# Editing a nanobody against a Gilliamella DUF1364 protein

Target, a DUF1364 domain-containing protein from Gilliamella, or possibly one domain of it: MMIKQVIYRNSKWLDAVKSIEYCVLCGCYCQTQPAHRNEGKGMGMKTDDCACAALCNQCHYQIDNGKELTREERRILLDKAIVLTIIQLARRGKIGVMKA

Starting nanobody (VHH): EVQLVESGGGLVEAGGSLRLSCVASGLPSSINELAWFRQVPGQEREFVSHIVWLIGVSYYADSVKGRFTISRDNAKNAMYLQMNELKPDDTAVYYCAASSELGLARGGGVLPDFWGQGTQVTVSS

Structure prediction before any mutation:
Amino acid sequence: MMIKQVIYRNSKWLDAVKSIEYCVLCGCYCQTQPAHRNEGKGMGMKTDDCACAALCNQCHYQIDNGKELTREERRILLDKAIVLTIIQLARRGKIGVMKA
Amino acid sequence: EVQLVESGGGLVEAGGSLRLSCVASGLPSSINELAWFRQVPGQEREFVSHIVWLIGVSYYADSVKGRFTISRDNAKNAMYLQMNELKPDDTAVYYCAASSELGLARGGGVLPDFWGQGTQVTVSS
């Protein structure tokens, strides 16, 4: 039986991302914000909450609005940042695999 | 073949300025960061500054913030480090480095993939 695909929404996931005290792209100490993946969604909609990166305002702005970036370049950088964020969440014990 | 070639090092009096250059060739498209590190003999290499190459966002070690400025010239595949208000403590061999990983500023086992040969900076009192 196929499970119906539903966009993952979890405010606790986003709170955990905000608890990371530095930007995973540039390394600055800051209050990070969750930067959602842009691919796989309609215009104006955010992707799954688990597909976000802990970024400072400057890096988030440049990924969204950087004049020299192609769509593919933005995608590559953001995906790497998302992976780094997931690694941090796991290392800090914020996420894990549930036992049956 | 990846090559990182530094230049611009030398002897300068305290309070003076130097501009280091790093010209890169053969960088794979997977490279995300270029960085400057420095090393005093008998010590580990120390992070100085990096630039997230595609977006031009930079970060500096606290010891150099406000005095050093990293920049890039994509047309020349070049990165620069403008060093102002130099102090004797800034004396070191400065290395250009390139990484396919992100997070060089935070350590945590992230090491650059490629290193230049280094350029000596000596700041006299």

Residues are numbered sequentially along each chain, without an antibody numbering scheme. All structures and outcomes here were computed predictions, and none was measured in a laboratory.

The target site combined a loop running from Tyr22 to Tyr29, helical residues including Gln58, Cys59, Gln62, Glu73, Leu77, Lys80 and Leu84, and another loop carrying Glu68 and Leu69. The nanobody met it mainly with CDR2 and CDR3. Each design was made from the working design, the best so far, and compared with it.

## Design 1: V52T and L102H

V52T in CDR2 with L102H in CDR3 reduced predicted binding. The binder's Val52 had rested against target Cys26, and its Leu102 against target Leu25, Lys80 and Leu84. The variant had no reliable pose. Both edits added polarity at largely nonpolar contacts, so either could have been responsible.

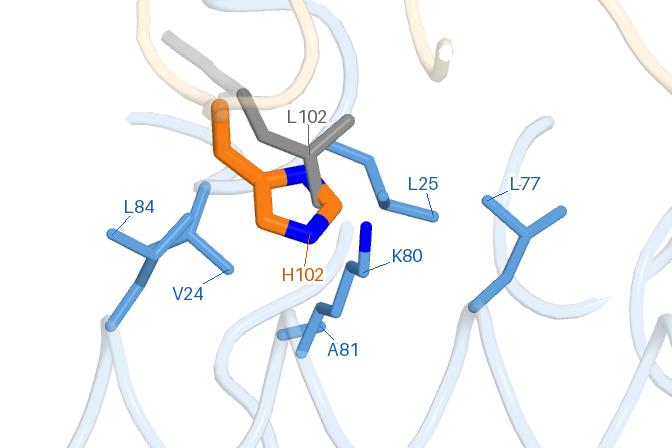
L102H overlaid on the earlier pose near target Leu25, Lys80 and Leu84, with the old side chain gray, the new one orange and target residues blue. Throughout, dashed lines are the polar contacts of just the one model drawn; some don't hold up in repeat predictions, and the text doesn't count them.

## Design 2: V57F and R106Y

With V57F in CDR2 and R106Y in CDR3, the design scored below the working design. Binder Val57 had touched target Cys26, Gln58 and Cys59. Binder Arg106 had lain against target Tyr22, Gly27 and Tyr29, hydrogen bonding to Tyr29 and the Gly27 backbone. No dependable pose emerged; crowding at 57 or loss of arginine's hydrogen bond donors might explain why.

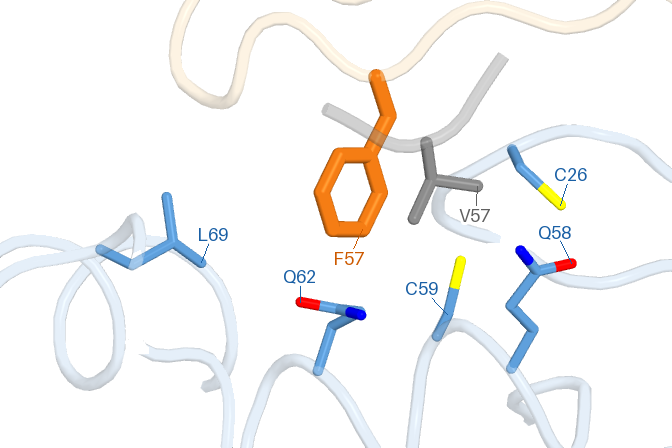
V57F beside target Cys26, Gln58 and Cys59.

## Design 3: H50Y and V52W

The CDR2 pair H50Y and V52W came out behind in the prediction. The binder's His50 and Val52 had both contacted target Cys26, with His50 hydrogen bonding to its backbone. The variant could not be placed confidently, perhaps because the larger rings did not fit so close to the target loop.

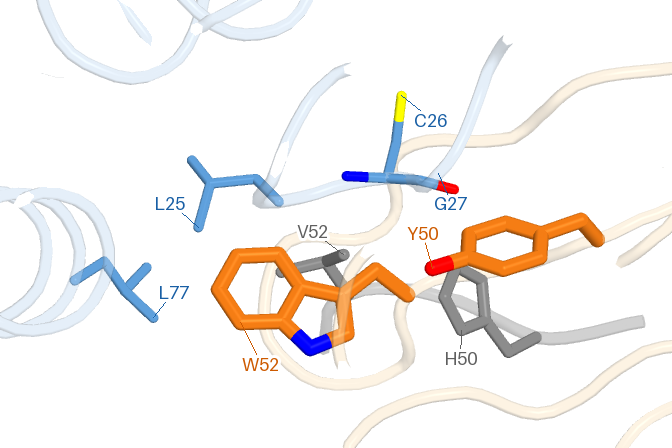
H50Y and V52W near target Leu25, Cys26 and Gly27.

## Design 4: I55P

I55P in CDR2 weakened the modelled interaction. Binder Ile55 had nestled among target Cys59, Gln62 and Leu69, whereas the proline variant had no clear placement. Proline has less reach and restricts the backbone, and either property could have disturbed the fit.

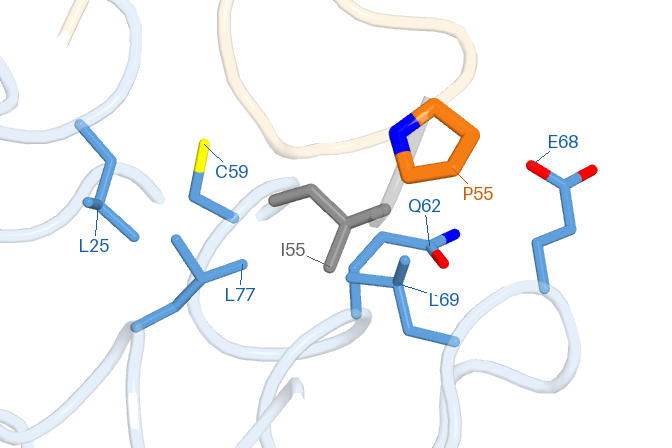
I55P among target Cys59, Gln62 and Leu69.

## Design 5: I55S

I55S made a poorer predicted binder, and its pose was uncertain. Small, polar serine probably could not replace the hydrocarbon surface that isoleucine had offered target Cys59, Gln62 and Leu69.

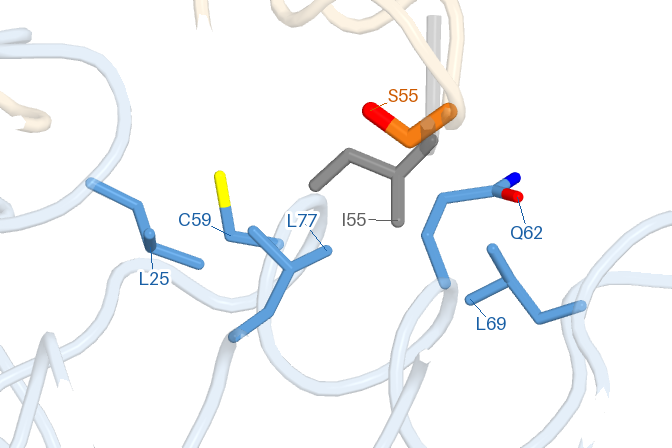
I55S overlaid on the earlier pose near target Cys59, Gln62 and Leu69.

## Design 6: I55W and R106S

Combining I55W with R106S lowered predicted binding, leaving no trustworthy pose. Tryptophan may have been too bulky for isoleucine's place beside target Leu69, while serine lacked arginine's reach toward target Gly27 and Tyr29. Their effects could not be separated.

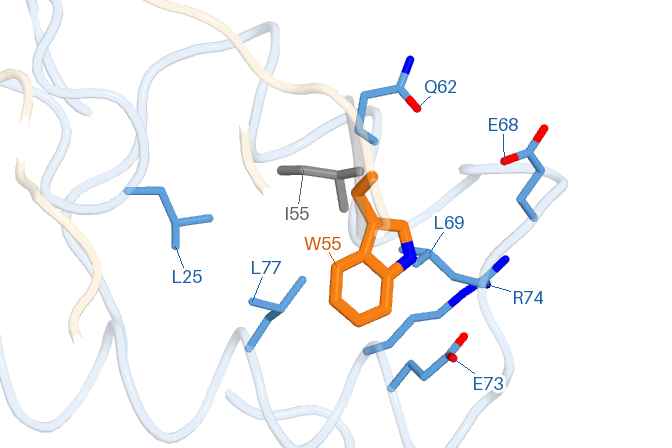
I55W superimposed on the earlier pose near target Gln62, Leu69, Glu73 and Leu77.

## Design 7: I55L and R106K

The design carrying I55L and R106K scored below the working design. Both edits were conservative, yet its position on the target was unresolved. Leucine branches differently from isoleucine, and lysine keeps arginine's charge without its flat guanidinium group. Shape may therefore have mattered near target Cys59, target Tyr29, or both.

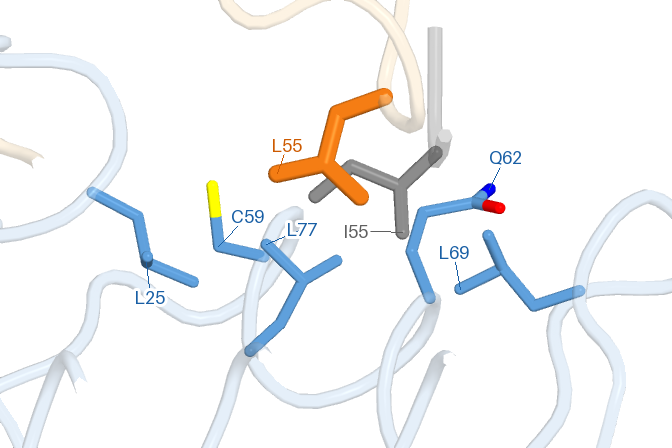
I55L next to target Cys59, Gln62 and Leu69.

## Design 8: I55K, V57H and R106Y

The modelled interaction got weaker with I55K, V57H and R106Y. These edits put charge and polarity into the CDR2 contacts around target Cys59 and removed the arginine that had bonded to the target loop. With no settled pose, none could be singled out.

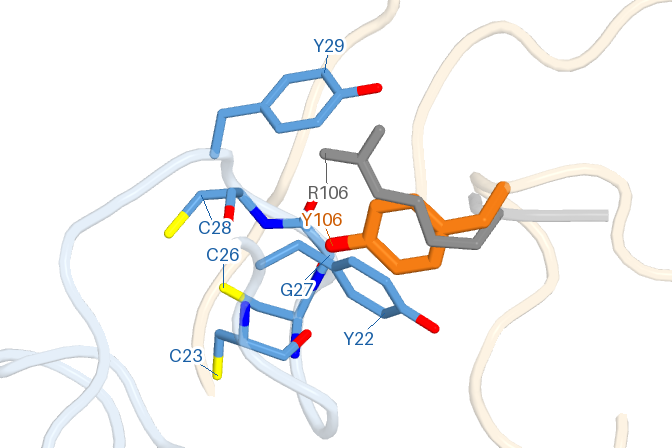
R106Y laid onto the earlier pose by target Tyr22, Gly27 and Tyr29.

## Design 9: L54F and R106K

L54F in CDR2, together with R106K, came out behind in the prediction. Binder Leu54 had leaned on target Glu73 and Leu77, and the variant gave no reliable contacts to compare. Lysine at 106 had now appeared twice in poorer predicted binders, though never alone.

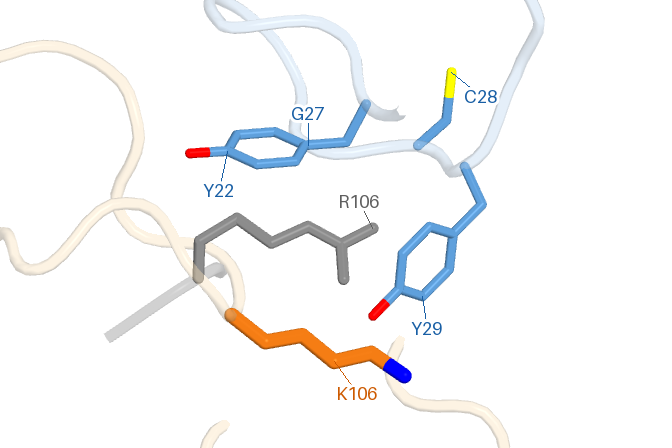
R106K overlaid on the earlier pose near target Tyr22, Gly27 and Tyr29.

## Design 10: H50Y and L102E

Predicted binding was reduced by H50Y with L102E, and the pose was again uncertain. Glutamate might have paired with target Lys80, but it also brought charge toward target Leu25 and Leu84. Tyrosine may separately have disrupted the hydrogen bond to target Cys26. The starting nanobody remained the working design.

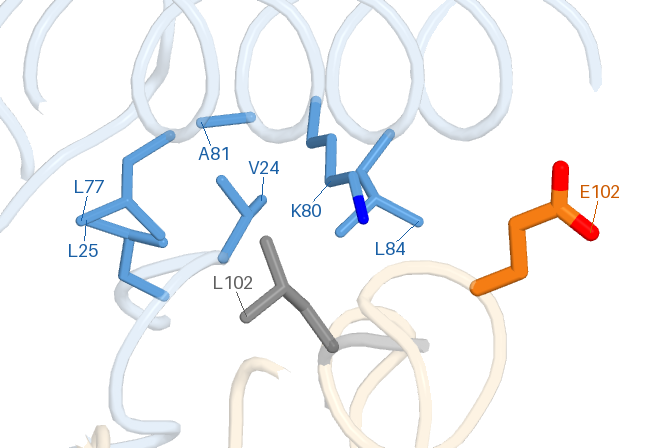
L102E superimposed on the earlier pose among target Leu25, Lys80 and Leu84.

## Design 11: Y59F and L102F

Y59F in CDR2 with L102F made a far better predicted binder, which became the working design. Binder Phe102 kept leucine's contacts with target Leu25, Lys80 and Leu84 and also reached Leu77. Binder Phe59, lacking tyrosine's hydroxyl, stayed against target Gly27 and Cys28 but left Cys26.

Elsewhere, binder Asn32 lost contact with target Lys80, binder Leu54 lost target Glu73, and binder Ile55 now touched target Leu77 in place of Leu69. Fuller coverage of the leucine-rich patch was a plausible reason for the gain, but neither edit was tested alone.

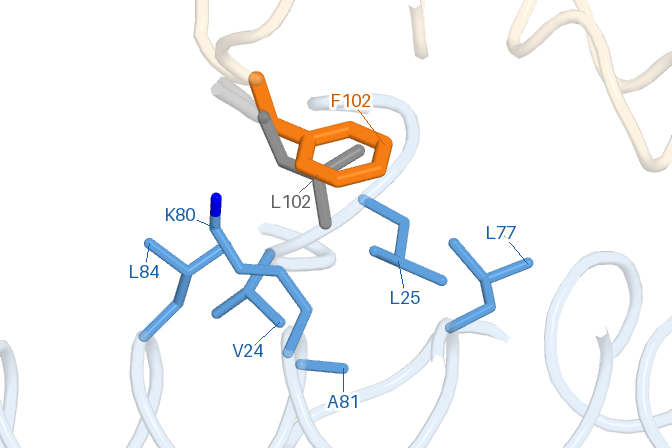
L102F among target Leu25, Leu77, Lys80 and Leu84.

## Design 12: I55T

I55T scored far below the new working design. Binder Ile55 had been touching target Cys59, Gln62 and Leu77, but the threonine variant had no dependable pose. Threonine kept the branch near the backbone while being shorter and more polar, which probably suited these neighbours poorly.

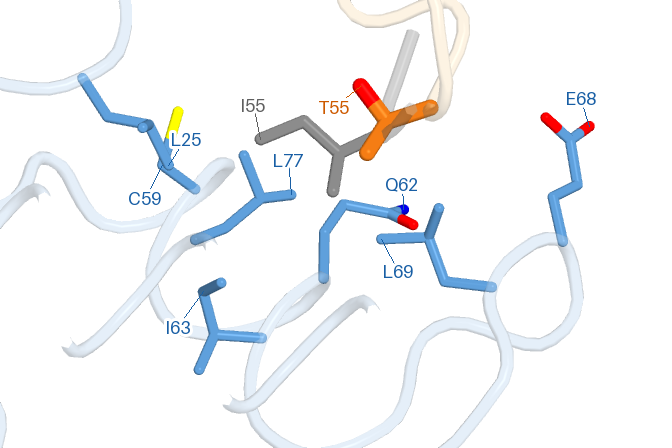
I55T near target Cys59, Gln62 and Leu77.

## Design 13: I55V

With I55V, predicted binding fell sharply, and no convincing pose was found. Valine is nonpolar and just one carbon smaller than isoleucine. This suggested that reach toward target Cys59, Gln62 and Leu77 mattered, and that polarity alone need not explain the serine and threonine results.

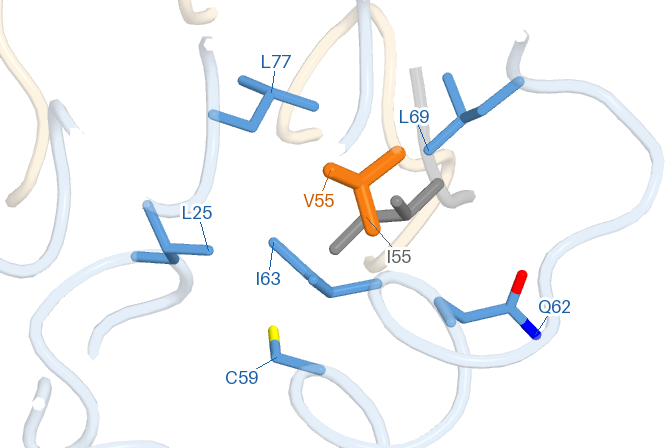
I55V facing target Cys59, Gln62 and Leu77.

## Design 14: I55F

I55F came out behind in the prediction, though by less than threonine or valine. Binder Phe55 retained target Cys59, Gln62 and Leu77 and added Leu69, while binder Leu54 gained contact with target Leu77. These added contacts did not explain the decline. The ring may have supplied enough reach in a less suitable shape.

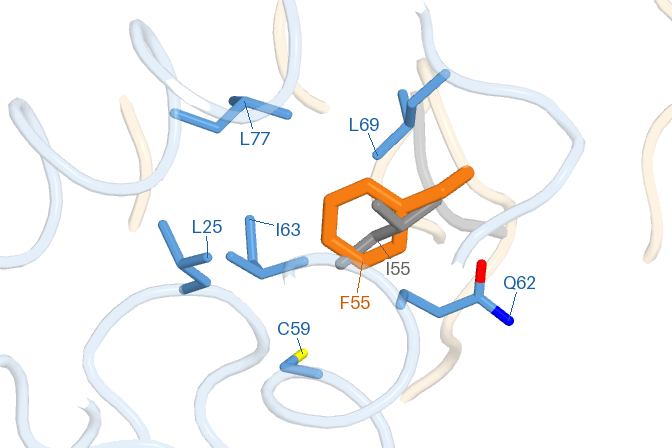
I55F among target Cys59, Gln62, Leu69 and Leu77.

## Design 15: N32M

N32M in CDR1 strengthened the modelled interaction and was carried forward. Binder Asn32 had lacked a steady contact, whereas Met32 lay against target Lys80, plausibly because its flexible, nonpolar side chain suited lysine's hydrocarbon stem. Binder Leu54 regained target Glu73 and Leu77, while binder Ile55 and Phe102 moved off Leu77. The benefit may thus have included a wider adjustment of the interface.

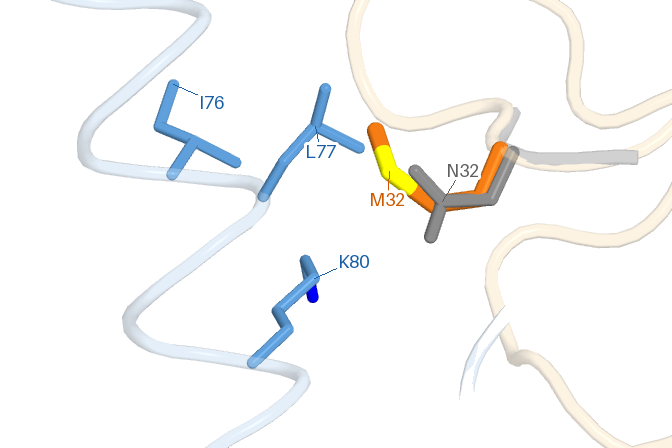
N32M near target Ile76, Leu77 and Lys80.

## Design 16: E33L, L34M and S100T

E33L and L34M in CDR1, with S100T in CDR3, improved predicted binding, and all were kept. Before and after, binder residue 33 only grazed target Leu25, residue 34 had no steady target contact, and residue 100 only brushed target Lys80. The contacts therefore left the gain unexplained. Removing a charge near Leu25 or adjusting the binder's loops might have helped.

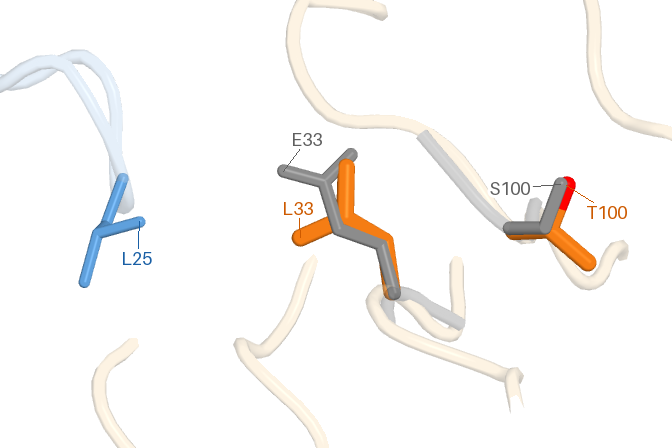
E33L and S100T, shown with target Leu25.

## The resulting nanobody

Design 16 was the best overall, carrying N32M, E33L, L34M, Y59F, S100T and L102F. It scored far above the starting nanobody, and its interface was predicted with confidence.

Final sequence: EVQLVESGGGLVEAGGSLRLSCVASGLPSSIMLMAWFRQVPGQEREFVSHIVWLIGVSFYADSVKGRFTISRDNAKNAMYLQMNELKPDDTAVYYCAASTEFGLARGGGVLPDFWGQGTQVTVSS

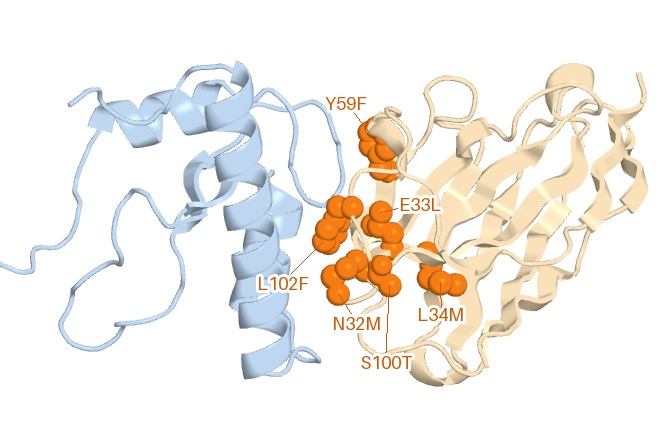
The final complex, with the target pale blue, the binder pale orange and side chains that differ from the start as orange spheres.

## What this target wants from a binder

The predictions favored nonpolar side chains along the target's helices. The clearest preference was binder Ile55, which ended against target Cys59, Gln62, Ile63 and Leu69 and scored above every replacement tried alone. Binder Met32 was favored beside target Lys80. Binder Leu54 covered target Glu73 and Leu77, and binder Phe102 covered target Leu25, Lys80 and Leu84, although Phe102 shared its credit with Phe59.

Along the target loop, the favored design kept binder His50 hydrogen bonded to the Cys26 backbone, compact Val52 and Val57 against Cys26, and Phe59 against Gly27 and Cys28. Binder Arg106 lay against target Tyr22 and hydrogen bonded to Gly27 and Tyr29.

The predictions argued against shortening binder residue 55 or giving it a ring. They also disfavored designs with bulky rings at 50, 52, 54 or 57, polar or charged groups at 102, or any tested replacement of Arg106, though these cautions were less certain because they came from combined edits.